Side-chain substitutions in a minibinder against phosphoribosylglycinamide formyltransferase

The target is a bacterial phosphoribosylglycinamide formyltransferase.

Target sequence: MTRIGVLLSGRGTNLQALLDQVHGADAEIVCVASDKEDAPGLRRAREANVQTRTFPVDSFADRDARDSAIADWLEEERVDIVVLAGYMAILSPQFIARFPDRVVNVHPSLLPAFPGMRAVEQAVEYGVRVFGVTVHLVDDGVDSGAIILQRAIELPEMSDPTEVHQLLQGIEHELLPEAVRLMARGAVSRDPANPRRLIVAP

Starting binder sequence: SRVSEYGVDEDKFERLFKAIDNGDLKEFDKVLNKIDRKKFYFELRKKGFESVEELSKEQLKAFVQEFKEGLEYNEKYND

Structure prediction before any mutation:
């Protein structure tokens, strides 16, 4: 069974979606890591009998040391897929290289639009009429890796970022589990003619 | 370390602001590395700047405050 490690910093609602829709079926969540000792999402893992470990910033000399410690644990647990489910820190290139094409993230915009922080607020301020969610592989850049899935929602007169965030979070809870299931069954591969592009098989 | 309602390290940001006031770029970079240097410079480049030295003290303080608020925003709505 495909083994999943989840990284999070916050409430863990995407972790909960994975626990509800993926865990024990197409894959198994074997560990949850957080950079925050008090992340509420850690409780969700413990309630599901999934082991947790924290990696606070102040426990490490630098970002590379912390990322290496996380990667060591994920490899010890034989993790096949690393899911960033609200993990706030940017992972080092050395981390990504240990999990080539096996690190997946969800972002609340239609990438390449609005990468980085406050994506929903940026989109609202810009006045977009179409919002959305992207699930993508993680590379060395910020929100720049190859795209697995995207879903749009038309909100032509929306001006409330809180409401947009809630609507997009609902889409995240559908898309991220779908992408993880696709990865778990080997349905996601790079297009050899254009490695920037992913081929997603049925 | 003091931690805000949304998990942002208030003490480290106070050190950043003090480093700006003192013109101490070495201390600034050291503290920023404990927060998230890569994310900070990604956001700075989105504003059209490659280094903090392109900003006045007032501009840099405003940007650091905006960055802190962005981290708090992400923590508030972060999964």

All structures and effects on binding described here are a computer model's predictions, not measurements.

1. D79S, at the binder's C-terminus, is predicted to strengthen binding. The aspartate hydrogen bonds along target residues R11 to N14, but its charge sits close to the target's acidic E172. Serine keeps backbone hydrogen bonds with T13 and N14 and also bonds to target Q169 and E172. The likely benefit is that a neutral hydroxyl turns a repulsive neighbour into a partner. This variant becomes the parent.

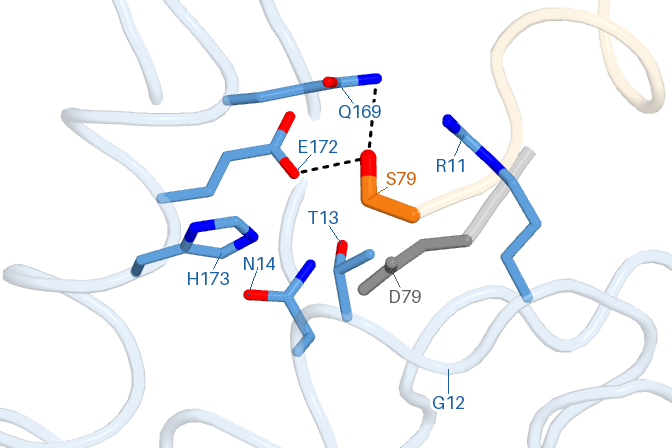
D79S beside target R11 to N14, Q169 and E172, with the old side chain in gray, the new one in orange and target residues in blue. These views use one predicted model apiece and draw its polar contacts as dashes; the discussion ignores those that don't recur across predictions.

2. N74E and Y77S, both in binder helix 4, together make binding less likely, by the model. E74 keeps the asparagine's contacts and adds one with target M117. S77 still touches target H165 but loses the tyrosine's hold on T162 and Q169. That loss is the more obvious suspect, though the two effects cannot be separated. The parent stays.

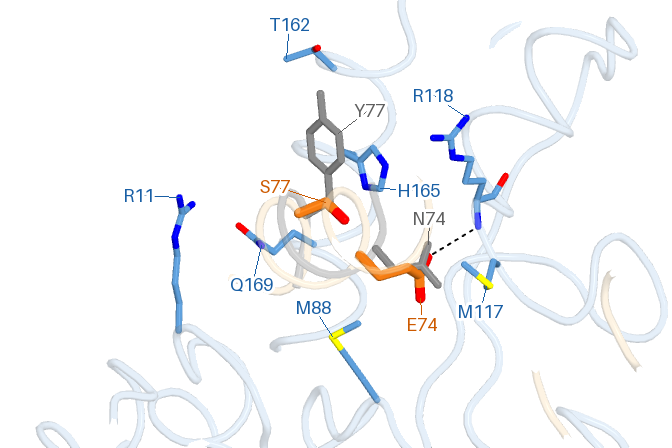
N74E and Y77S with target M88, M117, R118, T162, H165 and Q169.

3. With L71F in helix 4, the design is predicted to bind much worse. Leucine rests against target M117, whereas the model cannot place the phenylalanine reliably. There may be too little room for a rigid ring, but no dependable new contacts exist to check that against. Leucine is kept.

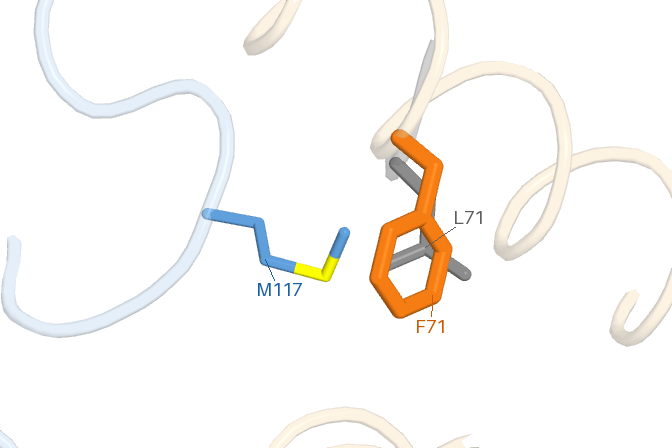
L71F next to target M117.

4. E75Y, also in helix 4, is more likely to bind, by the model. Glutamate only grazes target S9, K36 and M88. Tyrosine lies against target G10 and M88, while binder N74 gives up its own M88 contact. An aromatic ring is probably a better cover for the nonpolar methionine than a carboxylate is. Y75 is carried forward.

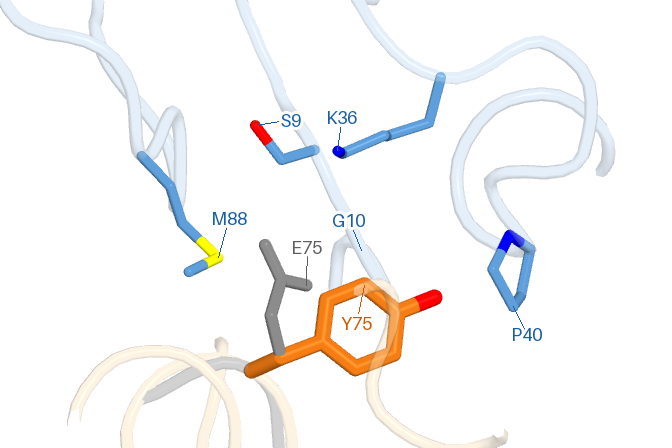
E75Y among target S9, G10, K36, P40 and M88.

5. Pairing N33D in helix 2 with K39L in helix 3 is predicted to strengthen binding. N33 reaches target R63 through its own backbone, while D33 bonds to the arginine's backbone and lies against the residue. L39 keeps the lysine's contact with target M117 but drops those with M88 and I90, and binder D36 now touches I90. An acid near arginine and a hydrophobe beside methionine are both plausible gains, but neither is tested alone. Both enter the parent.

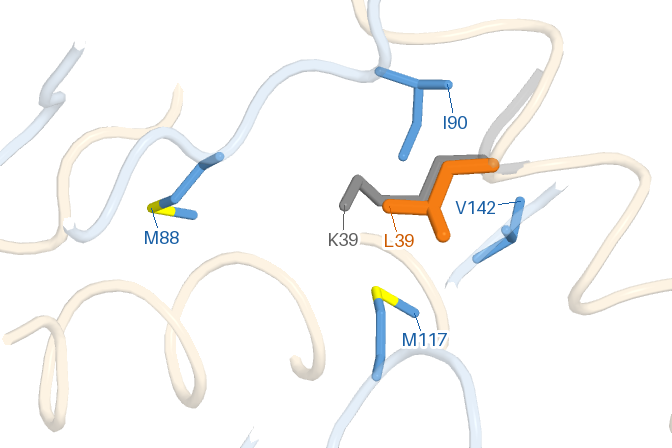
K39L with target M88, I90, M117 and V142.

6. E43R in helix 3 is predicted to weaken binding sharply. The glutamate leans on target M117 and hydrogen bonds to its backbone, and the arginine has no trustworthy modelled position. Replacing a hydrogen bond acceptor with a longer, positively charged donor probably spoils that backbone contact. The parent retains E43.

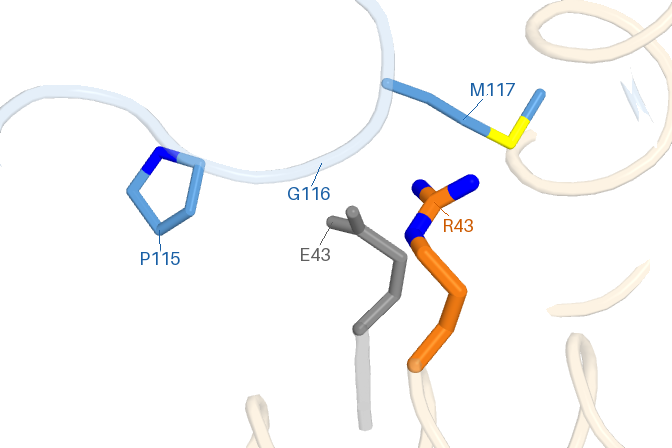
E43R beside target P115, G116 and M117.

7. Y73E in helix 4 leaves predicted binding about the same. Tyrosine spans target R118, E121 and H165, with a hydrogen bond to the histidine. Glutamate loses H165 and forms a salt bridge with R118, but also brings its charge near E121. The gains and costs seem to cancel, and the parent is unchanged.

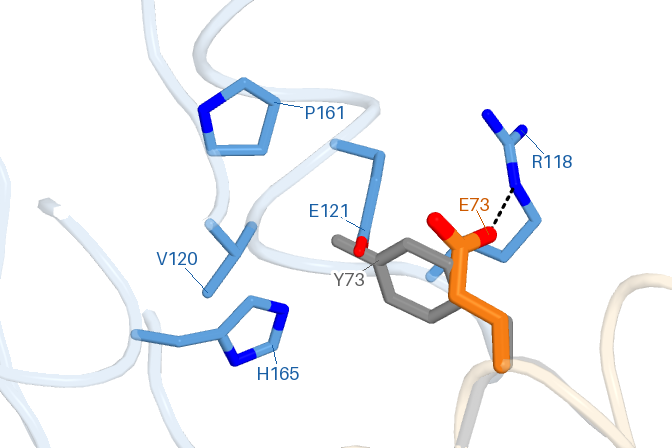
Y73E with target R118, V120, E121, P161 and H165.

8. The variant carrying L39M in helix 3 and F67D in helix 4 is predicted to bind worse. Methionine extends the leucine's contact with target M117 to I90, G116 and V142. However, D67 hardly reaches M117, which the phenylalanine covers, and binder D36 loses its links to target R63 and I90. Those losses may outweigh the methionine's wider reach, although neither substitution is isolated. Both are dropped.

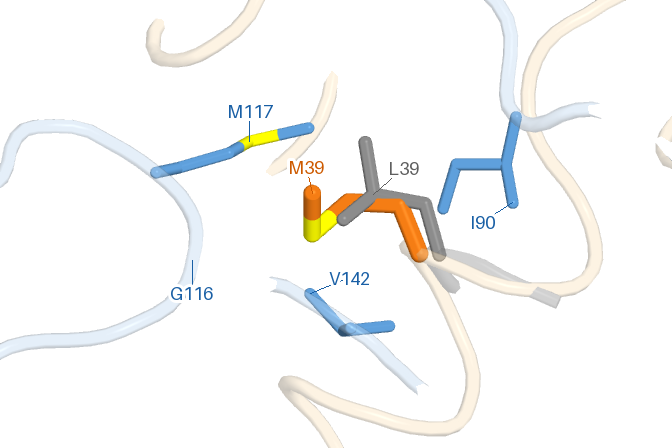
L39M among target I90, G116, M117 and V142.

9. E14D in helix 1 makes no appreciable difference to predicted binding. Neither acid has a lasting contact with the target, so shortening the side chain presumably changes little at the interface. E14 stays.

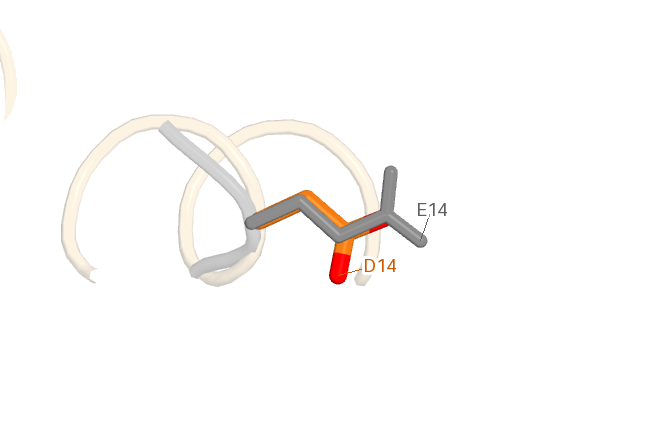
E14D, with no target residue near enough to be drawn.

10. D36A, in the loop between binder helices 2 and 3, is less likely to bind, by the model. The aspartate forms a salt bridge with target R63, touches I90 and hydrogen bonds to the I90 backbone. Alanine merely brushes R63, and binder D33 no longer lies against that arginine. New contacts elsewhere, including binder K38 with target V142, apparently cannot replace the carboxylate. The parent keeps D36.

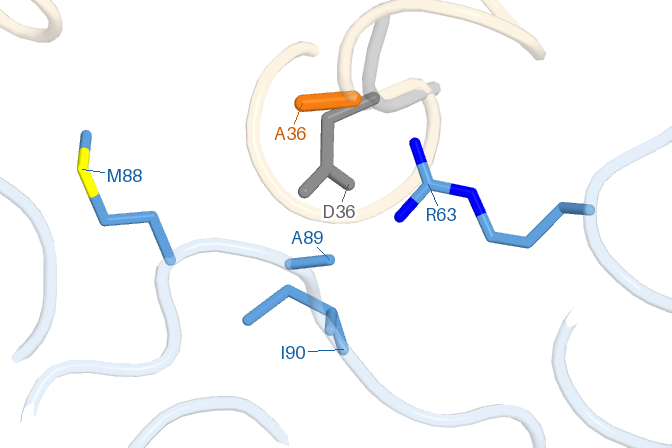
D36A with target R63, M88, A89 and I90.

11. Introducing D33Y into helix 2 is predicted to weaken binding. The ring lies against target D62 and R63 and hydrogen bonds to D64, but the aspartate's bond to the R63 backbone goes, as does the contact between binder K34 and target V57. A small polar residue may fit this spot better than a bulky one that disturbs its neighbour. D33 remains.

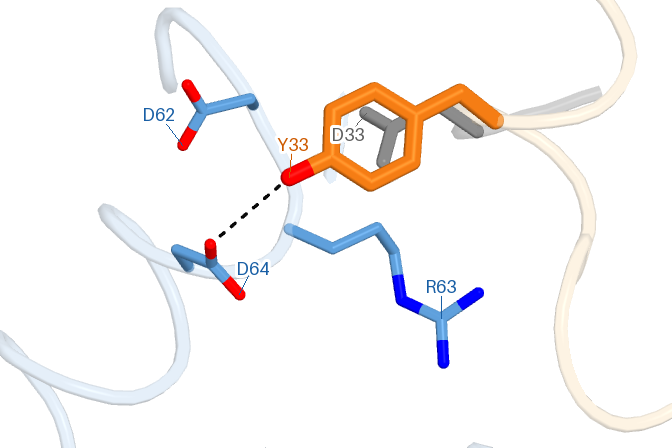
D33Y beside target D62, R63 and D64.

12. G70Q in helix 4, combined with S79Q at the C-terminus, makes binding far less likely, by the model. Q70 presses on target M117 and R118, which glycine scarcely reaches. Q79 keeps backbone bonds to target T13 and N14 but loses the serine's contacts with Q169 and E172. Binder Y73 also parts from target H165, and binder Y77 from T162. Either larger side chain could be shifting helix 4, and neither is kept.

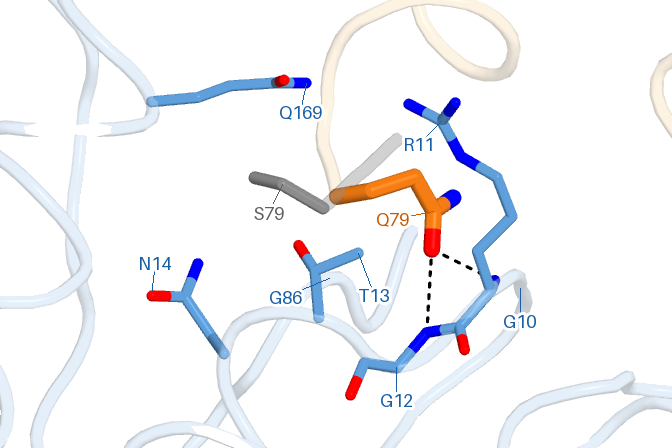
S79Q with target G10 to N14, G86 and Q169.

13. F42A in helix 3 is predicted to bind worse. Phenylalanine covers target P115, G116 and V142, while alanine reaches only V142. The proline and glycine offer a surface well suited to a flat ring, and a methyl group is probably too small to use it. F42 is retained.

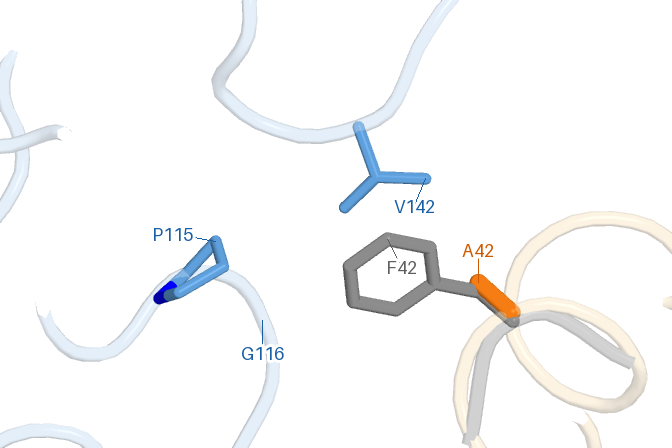
F42A next to target P115, G116 and V142.

14. F42E, together with N78A in the C-terminal tail, is predicted to weaken binding greatly. Like alanine, E42 touches only target V142, and it adds a charge to a largely nonpolar patch. A78 loses the asparagine's hydrogen bonds to target G10, R11 and G86 while gaining contact with M88. Farther away, binder D33 lets go of target R63, and binder Y77 no longer rests on T162. Given variant 13, the missing ring probably contributes, but the remaining cost cannot be assigned. The parent stands.

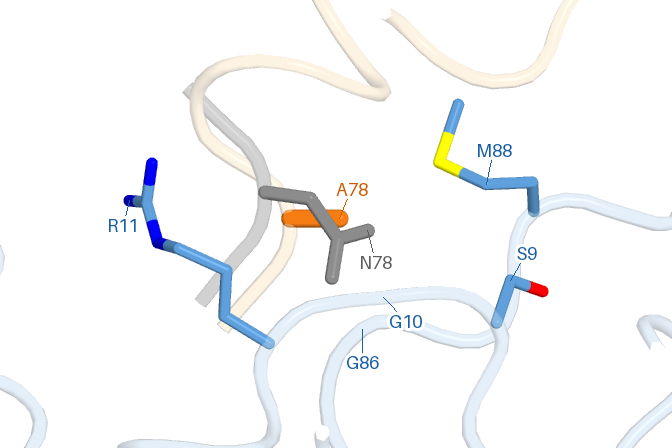
N78A among target S9, G10, R11, G86 and M88.

15. With E69D in helix 4, the design is about as likely to bind as the parent, by the model. Glutamate only skims target R118, and aspartate makes no consistent contact, suggesting a peripheral position. A hydrogen bond appears between binder S1 and target D58 without evident benefit. The substitution is not adopted.

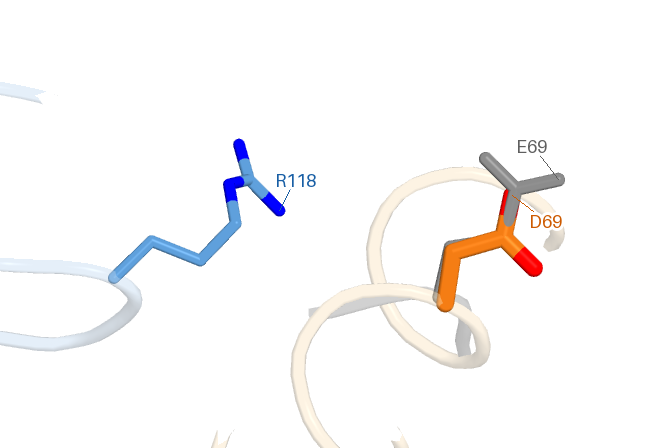
E69D near target R118.

16. Y73T in helix 4 plus N78E in the tail leaves predicted binding essentially unchanged. Threonine stays against target R118 and E121 but loses H165. E78 keeps its backbone bond to target R11 and trades the contacts at G10 and G86 for one with M88. Both positions appear tolerant, though opposing effects could be hidden in the pair. The parent keeps Y73 and N78.

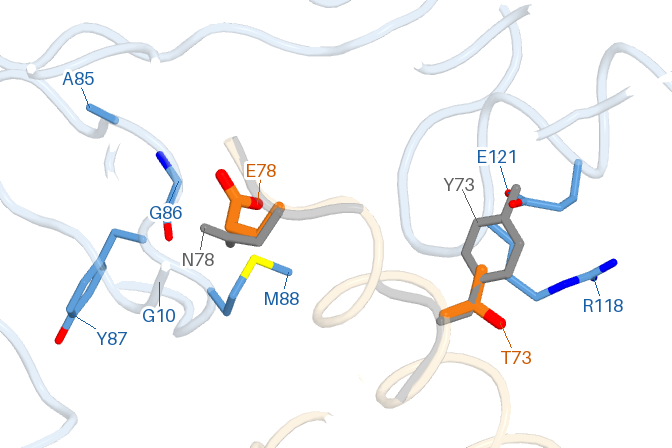
N78E and Y73T with target G10, G86, M88, R118 and E121.

17. I35W in helix 2 and Y77N in helix 4 give a variant predicted to bind far worse. Tryptophan touches target V57, but the backbone bond from position 35 to target R63 disappears. Binder D33 loses its own bond to R63, and binder K12 its salt bridge with target D58. N77, like the serine in variant 2, holds only target H165 and loses T162 and Q169. Disruption in separate parts of the interface may explain the large drop, with each substitution's share unknown. Neither is carried forward.

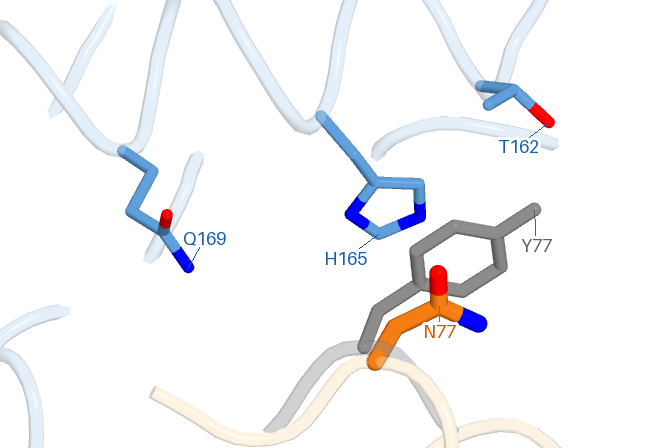
Y77N beside target T162, H165 and Q169.

18. K34E in helix 2 is predicted to weaken binding. Lysine lies along target V57 and hydrogen bonds to the backbone of F60. Glutamate makes only glancing contact with V57, and binder D33 loses its hold on target R63. A carboxylate cannot donate the lysine's hydrogen bond and may also be repelled by target D58 and D62. K34 stays.

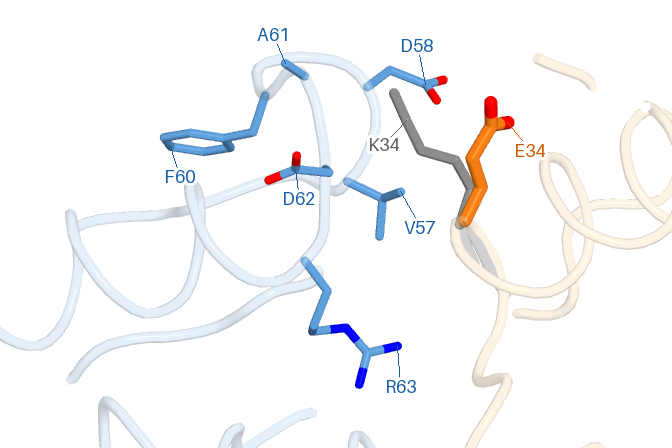
K34E with target V57, D58, F60, A61, D62 and R63.

The best design overall is variant 5, which carries N33D, K39L, E75Y and D79S. It is predicted to bind far better than the starting sequence, and the model is confident in its interface.

Final binder sequence: SRVSEYGVDEDKFERLFKAIDNGDLKEFDKVLDKIDRKLFYFELRKKGFESVEELSKEQLKAFVQEFKEGLEYNYKYNS

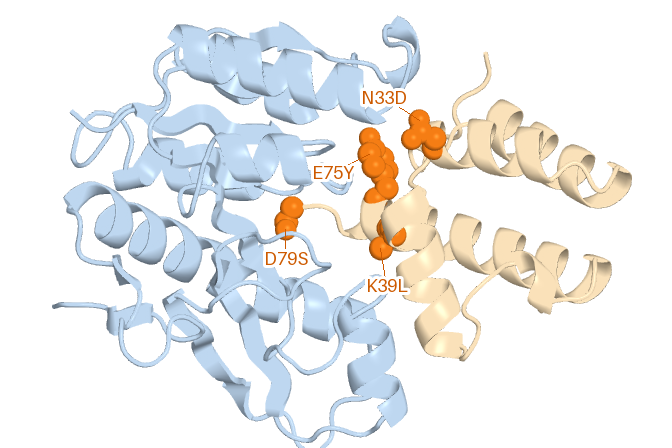
The whole final complex, with the target in pale blue, the binder in pale orange and side chains that differ from the start as orange spheres.

So what does this target want from a binder? Around the target loop from P115 to M117, the predictions favor well-fitted nonpolar side chains: the binder's F42 ring over P115, G116 and V142, and its L39, F67 and L71 around M117. Binder E43 adds a hydrogen bond to that loop's backbone. Single substitutions support F42, E43 and L71, while the evidence for L39 and F67 comes only from pairs.

Along target V57 to R63, the predicted preference is for specific polar partners. These are a small residue such as aspartate at binder position 33, lysine at 34 to reach the target backbone, and aspartate at 36 to bridge target R63 and I90.

Toward the binder's C-terminus, the model favors tyrosine at 75 against target M88 and a small, neutral hydrogen bonder at 79 near target N14 and E172. Tyrosine at 77, reaching target T162 and H165, also looks worth keeping, although it is never changed alone. Binder positions 14, 69, 73 and perhaps 78 tolerate the replacements tried.

The predictions argue against aromatic bulk at binder positions 33 and 71, charge reversal at 34 and 43, trimming 36 or 42 to alanine, and an acidic side chain at 79 beside the target's E172.